A phenylalanine sits on a helix at one end of the binding site on this target, a histidine kinase from Bacteroidota. The rest of the site mixes nonpolar helical surface with charged residues, including a glutamate on a helix and an aspartate in a loop. The binder is a 63-residue minibinder with three helices. All structures and effects on binding described here are computed predictions, not measurements.

Target sequence: MKSVKHILARKGSAVIAVPATTTVFNVLQLMAEKNIGSVVVTEDGNYLGLVTERDYARKIILMGRHSDDTTAGDIISNDLPHITPKTSVDDCMLLMSENNIRYLPVFDDTDHLCGIVSINDVVYETIHSQREQIDQLHSYIHQ

Starting binder: MVSEETLIRAGRIAIRALREYGPEAVEKIEHAADDLVRVARRQGMDEEAASRYRAEIMREIRQ

Predicted starting complex, target first:
Amino acid sequence: MKSVKHILARKGSAVIAVPATTTVFNVLQLMAEKNIGSVVVTEDGNYLGLVTERDYARKIILMGRHSDDTTAGDIISNDLPHITPKTSVDDCMLLMSENNIRYLPVFDDTDHLCGIVSINDVVYETIHSQREQIDQLHSYIHQ
Amino acid sequence: MVSEETLIRAGRIAIRALREYGPEAVEKIEHAADDLVRVARRQGMDEEAASRYRAEIMREIRQ
Repeated sequence: MKSVKHILARKGSAVIAVPATTTVFNVLQLMAEKNIGSVVVTEDGNYLGLVTERDYARKIILMGRHSDDTTAGDIISNDLPHITPKTSVDDCMLLMSENNIRYLPVFDDTDHLCGIVSINDVVYETIHSQREQIDQLHSYIHQ
Repeated sequence: MVSEETLIRAGRIAIRALREYGPEAVEKIEHAADDLVRVARRQGMDEEAASRYRAEIMREIRQ
């Protein structure tokens, strides 16, 4: 069973973070520059939550707010389920589906943030795991 | 300095959101596009680039 550890080893565990006081406009700029759909929000180096593309859409656009006078802290998602490197890829997919979310923060056994898993990461690992099973069956049949 | 790529990314986020909220979201997305252009201009984006960005967003919304 592939797990979050396998995802982080493949994609890297680097986390892009901003202080809670960062303007929403600067968050968008960072998302564009890094080609990412979520950023970590920190306060004094501690994880507070994420700001995602959906947060911008729901909490700024649909609310008619301005991007230069609102902050990451104003639109934070801080109630996302936490996962660990041992969490299976299948469990990530279930959590995302059940909670209608696209990102899960990963915490190690010392309660430090060590990565972010996206729905794209989970789909990628699922597809490649199925391909490996198909290839193994083909090899087995042709022995 | 803000770039055209930043505004294009923000516009794509807005368009993805529109798919969930239907045609009544067009006005809110227009407002958001205007806000982004206003902020980008204050941070140094030239007027011609900002106009191209807004026109592109509005074209995509109406497709």

At the start, binder helix 1 sets R9, I13 and R16 around target E53. Helix 2 lays L36, V39 and Q43 against target F25 and pairs R38 and R42 with target D68. Every mutation is in the binder, and each mutant is compared with its parent, the best design so far.

When V2Y/A40W is applied, binding is predicted to weaken sharply. In the parent, loop residue V2 rests on target F25 and helix 2 residue A40 grazes the same ring. The mutant cannot be placed reliably on the target. Two new aromatic side chains may crowd this spot, though either alone could be responsible.

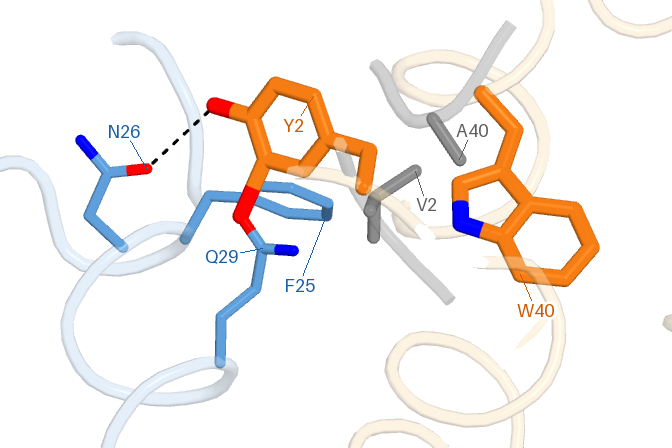
V2Y/A40W is shown near target F25, N26 and Q29, with old side chains in gray, new ones in orange and target residues in blue. Throughout, dashed lines are the polar contacts of just the one model drawn; the discussion ignores those that don't recur across predictions.

Relative to the parent, I29F makes the modelled interaction much weaker. I29, on helix 2, only brushes target I61, and with phenylalanine there no dependable complex emerges. The larger, rigid ring may not fit the space that isoleucine occupies.

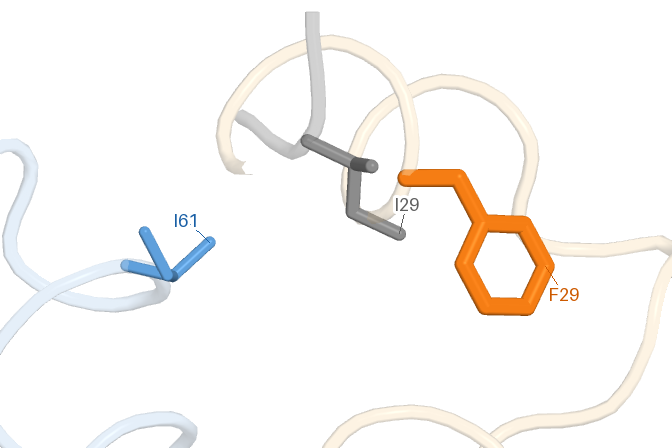
I29F is shown beside target I61.

What M58I produces is weaker predicted binding. Neither side chain at this helix 3 position keeps contact with the target. Elsewhere, binder E20, Y21 and H31 pick up target R102, R58 and I61 respectively, while binder Q43 leaves target F25. These contacts do not readily explain the loss.

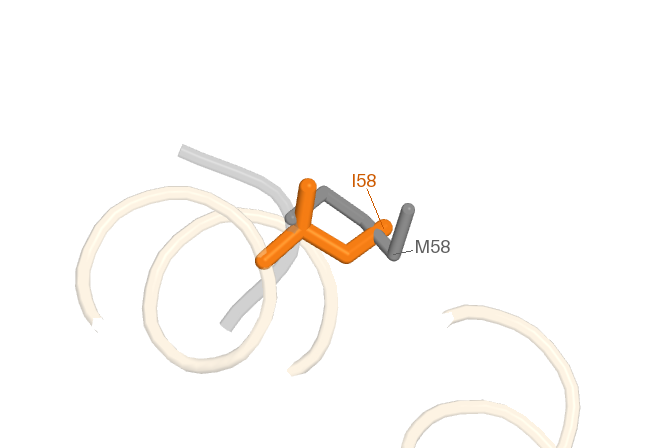
M58I is shown with no target residue close enough to draw.

Against the target, the L18G mutant is predicted to perform far better than the parent, and it becomes the new parent. Position 18, on helix 1, has no lasting target contact before or after, and the only gain is binder R9 settling against target N35. Removing the leucine might let the helices seat differently, but the contacts leave so large an effect unexplained.

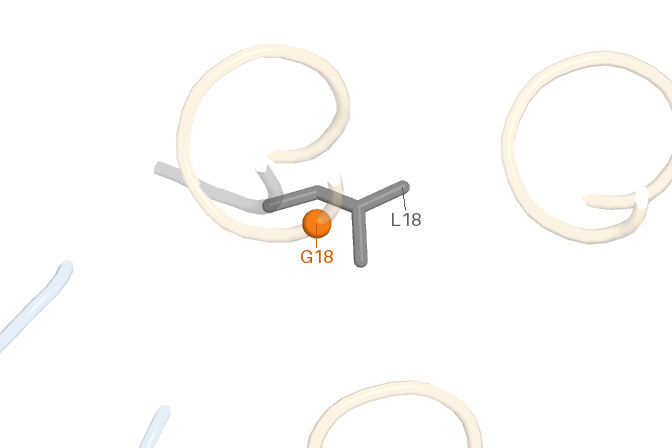
L18G is shown with no target residue in drawing range.

With R9I/I13V applied to helix 1, the hold on the target is expected to weaken greatly. The parent's R9 hydrogen-bonds to target N35 and the backbone of M31 and I36, and forms a salt bridge with E53. Binder I13 lies against target E53, Y56 and A57. In the mutant, I9 touches only target A32, V13 touches only target E53, and the binder shifts. Lost polar bonds and shorter reach probably both matter.

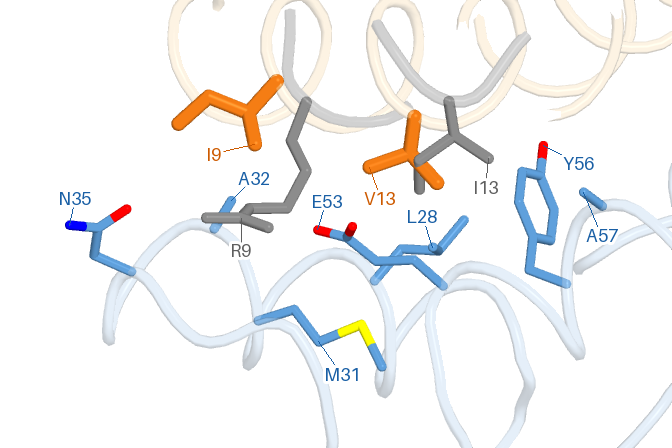
R9I/I13V is shown among target M31, A32, N35, E53, Y56 and A57.

Compared with the parent, A10D/R38E makes the predicted interaction far weaker. A10, on helix 1, lightly touches target L28 and Y56, while R38, on helix 2, pairs with target D68. The mutant has no trustworthy bound arrangement. Plausibly, one new carboxylate lands in nonpolar surroundings and the other is repelled by D68.

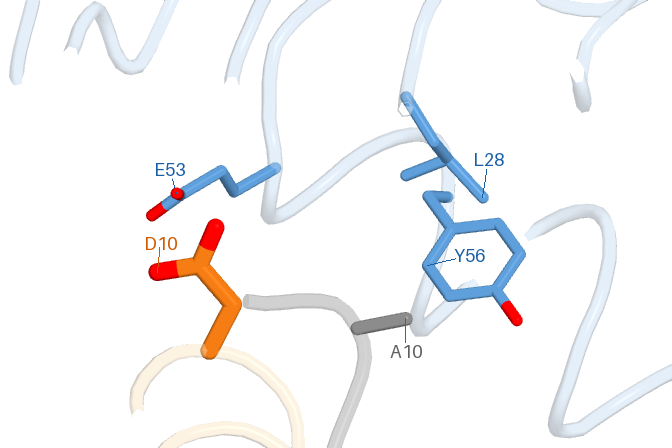
A10D is shown laid onto the parent's pose, near target L28, E53 and Y56.

V39K produces much weaker computed binding. On helix 2, V39 fits against target F25 and D68. Lysine keeps both contacts and adds a salt bridge to D68, but binder R38 loses its own bridge there and binder K28 leaves target I61. The added charge may simply compete with the arginine while suiting the phenyl ring less well.

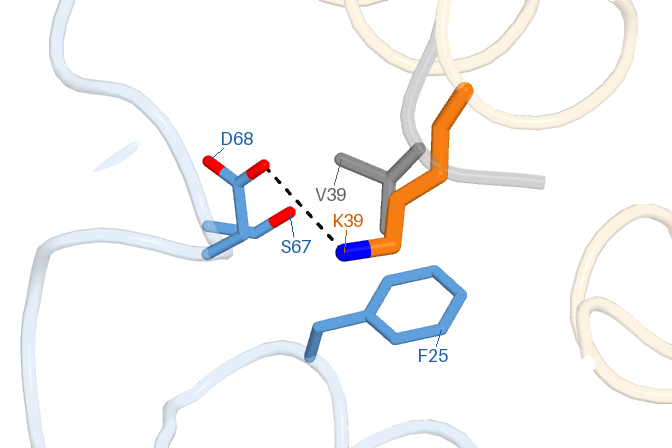
V39K is shown with target F25, S67 and D68.

The I13G/V39Y mutant fares far worse than the parent in prediction. It strips away the side chain that covers target E53, Y56 and A57 and adds a large ring where valine meets target F25 and D68. No reliable pose results. A gap on helix 1, crowding on helix 2, or both could account for this.

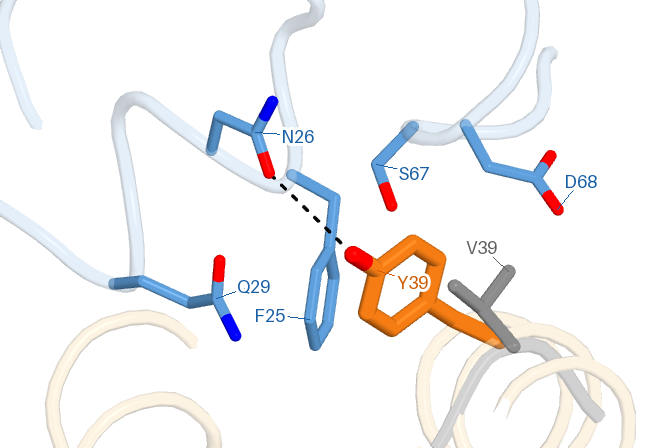
V39Y is shown near target F25, Q29, S67 and D68.

When Q43W is introduced, predicted binding falls steeply. Q43, late in helix 2, only skims target F25 in this parent. Tryptophan forms no steady contact with that ring or any other target residue, and binder K28 loses target I61. These small changes hardly explain the size of the drop.

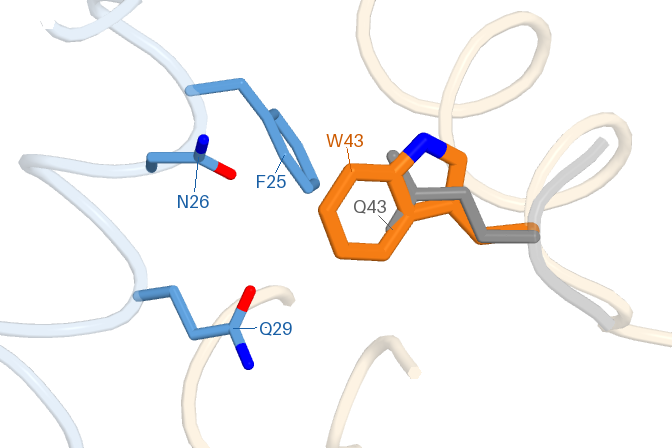
Q43W is shown near target F25, N26 and Q29.

Relative to the parent, V39M makes the modelled interaction weaker. Methionine touches target F25 and D68 just as valine does, so the contacts offer no explanation. Alongside the lysine and tyrosine mutants, the result suggests that this position prefers a compact nonpolar side chain.

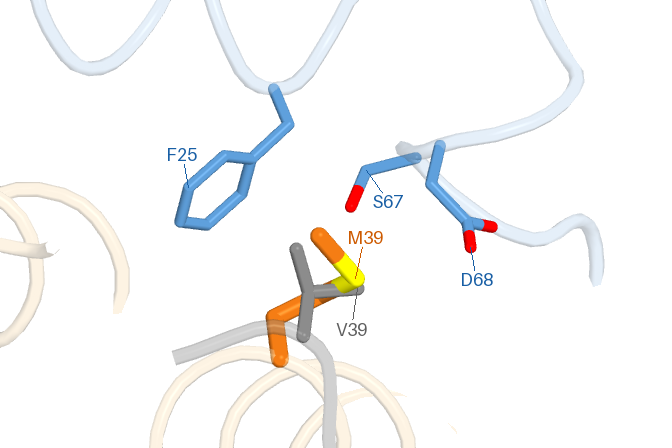
V39M is shown with target F25, S67 and D68.

What A10Y/D35K yields is far weaker predicted binding. The parent's D35, on helix 2, rests against target H66 and hydrogen-bonds to the side chain and backbone of S67, despite the like charge of D68 nearby. The mutant cannot be confidently positioned. Lysine cannot accept hydrogen bonds as aspartate does, and tyrosine may be too bulky beside target L28 and Y56, but the two effects are not separated.

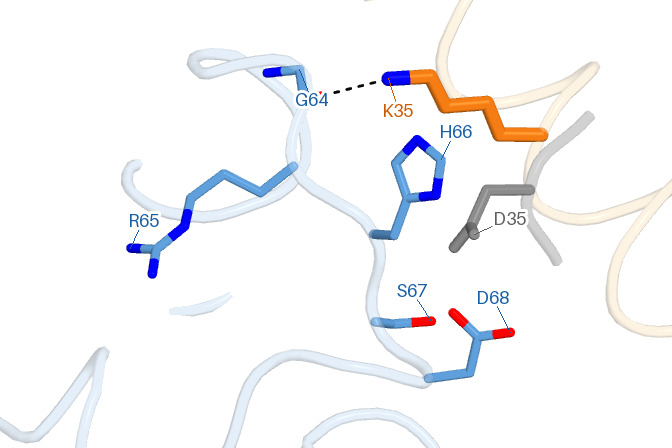
D35K is shown along the target stretch from G64 to D68.

Against the target, the R38E/R42M mutant is expected to do far worse than the parent. Both helix 2 arginines form salt bridges with target D68, whereas E38 has no steady partner and M42 just reaches the aspartate. Binder R9 also stops packing against target N35. Losing the positive charge around D68 is the likely cause.

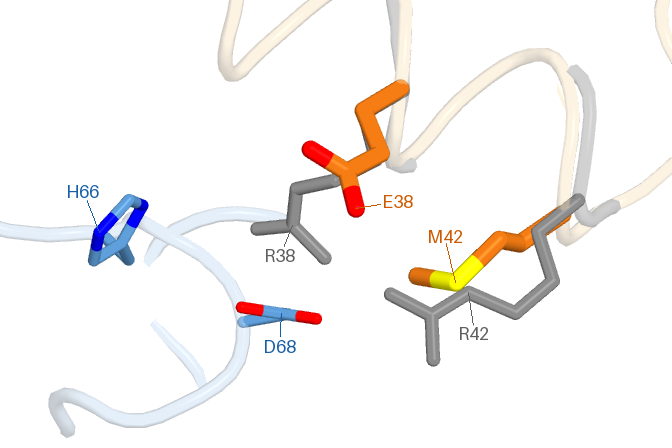
R38E/R42M is shown with target H66 and D68.

Once R9H/I13K is applied, modelled binding weakens greatly. H9 keeps target A32 but none of the arginine's polar bonds. K13 takes up a salt bridge to target E53 and a hydrogen bond to the I36 backbone, yet gives up isoleucine's contacts with target Y56 and A57. Binder M1 also loses a backbone hydrogen bond to target Q29. New contacts from binder A17, E20 and Y21 apparently do not compensate.

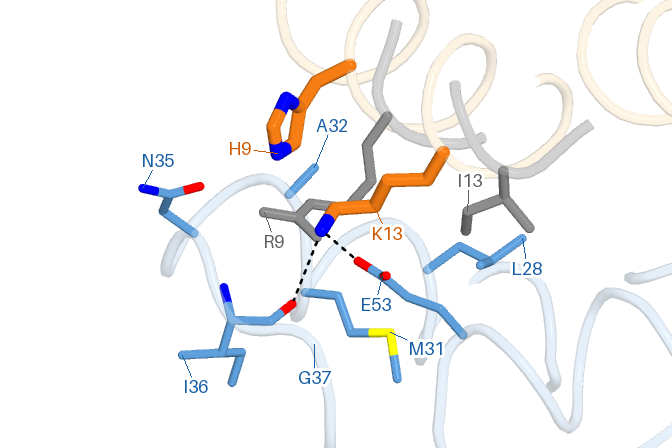
R9H/I13K is shown among target M31, A32, N35, I36 and E53.

Set against the parent, K28T makes the predicted interaction much weaker. Both side chains at this helix 2 position lie on target I61 and L62, and the only contact lost is the packing of binder R9 against target N35. Lysine may cover the patch better or favor the helix more than threonine does, but the contacts do not settle it.

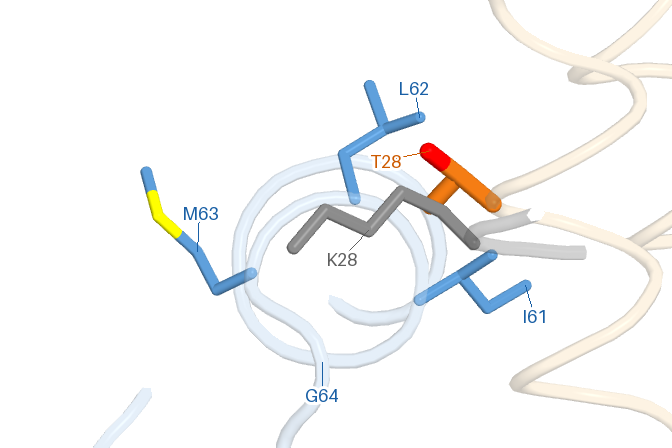
K28T is shown beside target I61, L62, M63 and G64.

I13Y/L36H gives far weaker computed binding. On helix 1, Y13 meets target M31 and hydrogen-bonds to E53 and the I36 backbone, but leaves Y56 and A57. On helix 2, H36 retains leucine's contact with target F25, adds L28 and hydrogen-bonds to Y56. Binder R9 loses some packing. Burying polar groups where aliphatic side chains sat may cost more than the new bonds return.

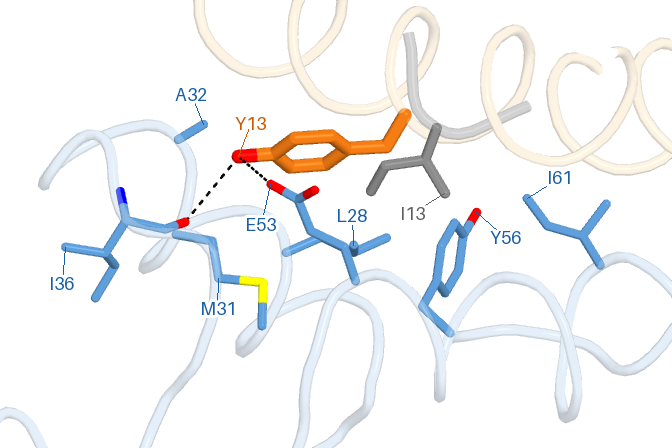
I13Y is shown among target M31, I36, E53 and Y56.

The R16Y mutant is predicted to perform worse than the parent. R16, on helix 1, forms a salt bridge with target E53, while the uncharged tyrosine finds no lasting partner. Packing of binder R9 against target N35 and of binder K28 against target I61 also disappears. The missing charge pair is the simplest explanation.

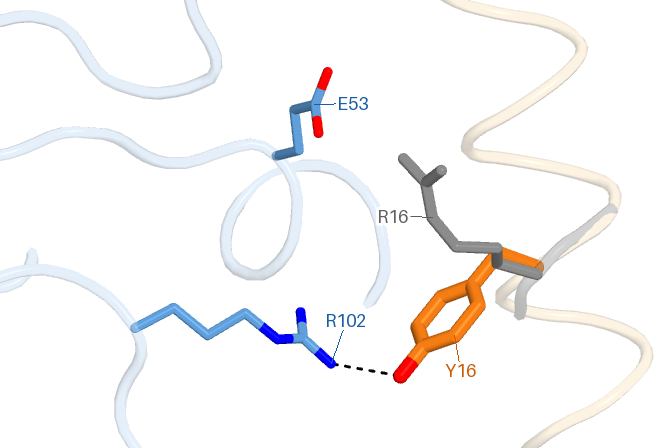
R16Y is shown with target E53 and R102.

When A10M/D46S is applied, binding is expected to strengthen greatly, and this mutant becomes the parent. Where A10 only grazes target L28 and Y56, M10 nestles against F25, L28 and Q29. Binder V2, T6 and L7 gain target Q29, E33 and F25 respectively, although binder M1 and R9 give up some contacts. Loop position 46 stays clear of the target with either side chain. A flexible nonpolar methionine filling spare room is therefore the likelier cause, but no mutant tests it alone.

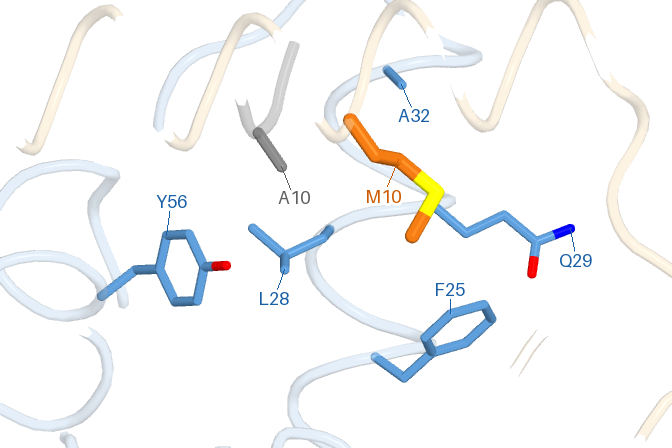
A10M is shown among target F25, L28, Q29, A32 and Y56.

Relative to this parent, A17S makes the predicted interaction neither clearly stronger nor weaker, and it is not kept. Alanine and serine both touch target E53 from helix 1. Binder T6 and Y21 lose target Q29 and L62 respectively, and binder E20 comes close to the like-charged E53, with little net effect. Either small side chain seems to fit.

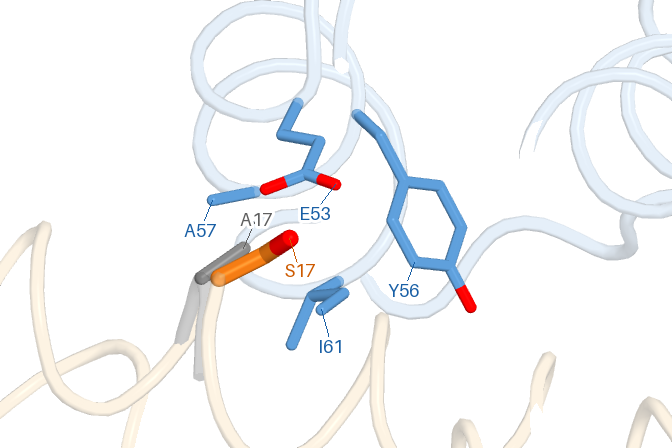
A17S is shown near target E53, Y56, A57 and I61.

The best design of the series carries A10M/L18G/D46S and is predicted to bind far better than the start, with a confidently modelled interface.

Its sequence is: MVSEETLIRMGRIAIRAGREYGPEAVEKIEHAADDLVRVARRQGMSEEAASRYRAEIMREIRQ

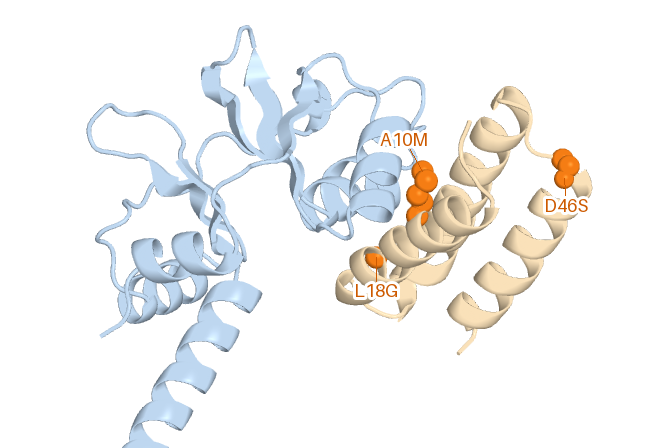
The whole final complex is shown with the target in pale blue, the binder in pale orange and the side chains changed by A10M/L18G/D46S as orange spheres.

The predictions favor a binder that covers target F25 and L28 with aliphatic side chains, here V2, L7, M10, L36 and a compact V39. Around target E53, they favor isoleucine at binder position 13, arginine at 16 and a small residue at 17. Binder R9 is worth keeping, although it is only replaced together with I13 and retains just its contact with target A32 in the best design. The target loop from H66 to D68 is best met by a hydrogen-bond acceptor at binder position 35 and arginines at 38 and 42, again on evidence from paired mutations. Target I61 and L62 suit lysine at position 28 better than threonine. Away from the interface, glycine is favored at 18 and methionine at 58.

The predictions disfavor new aromatic bulk near target F25 or at binder position 29, polar groups in place of the nonpolar contacts at 13, 36 and 39, and removal of the arginines facing target E53 and D68. An added hydrogen bond or salt bridge is a poor guide on its own, since several mutants gain one and are still predicted to bind much more weakly.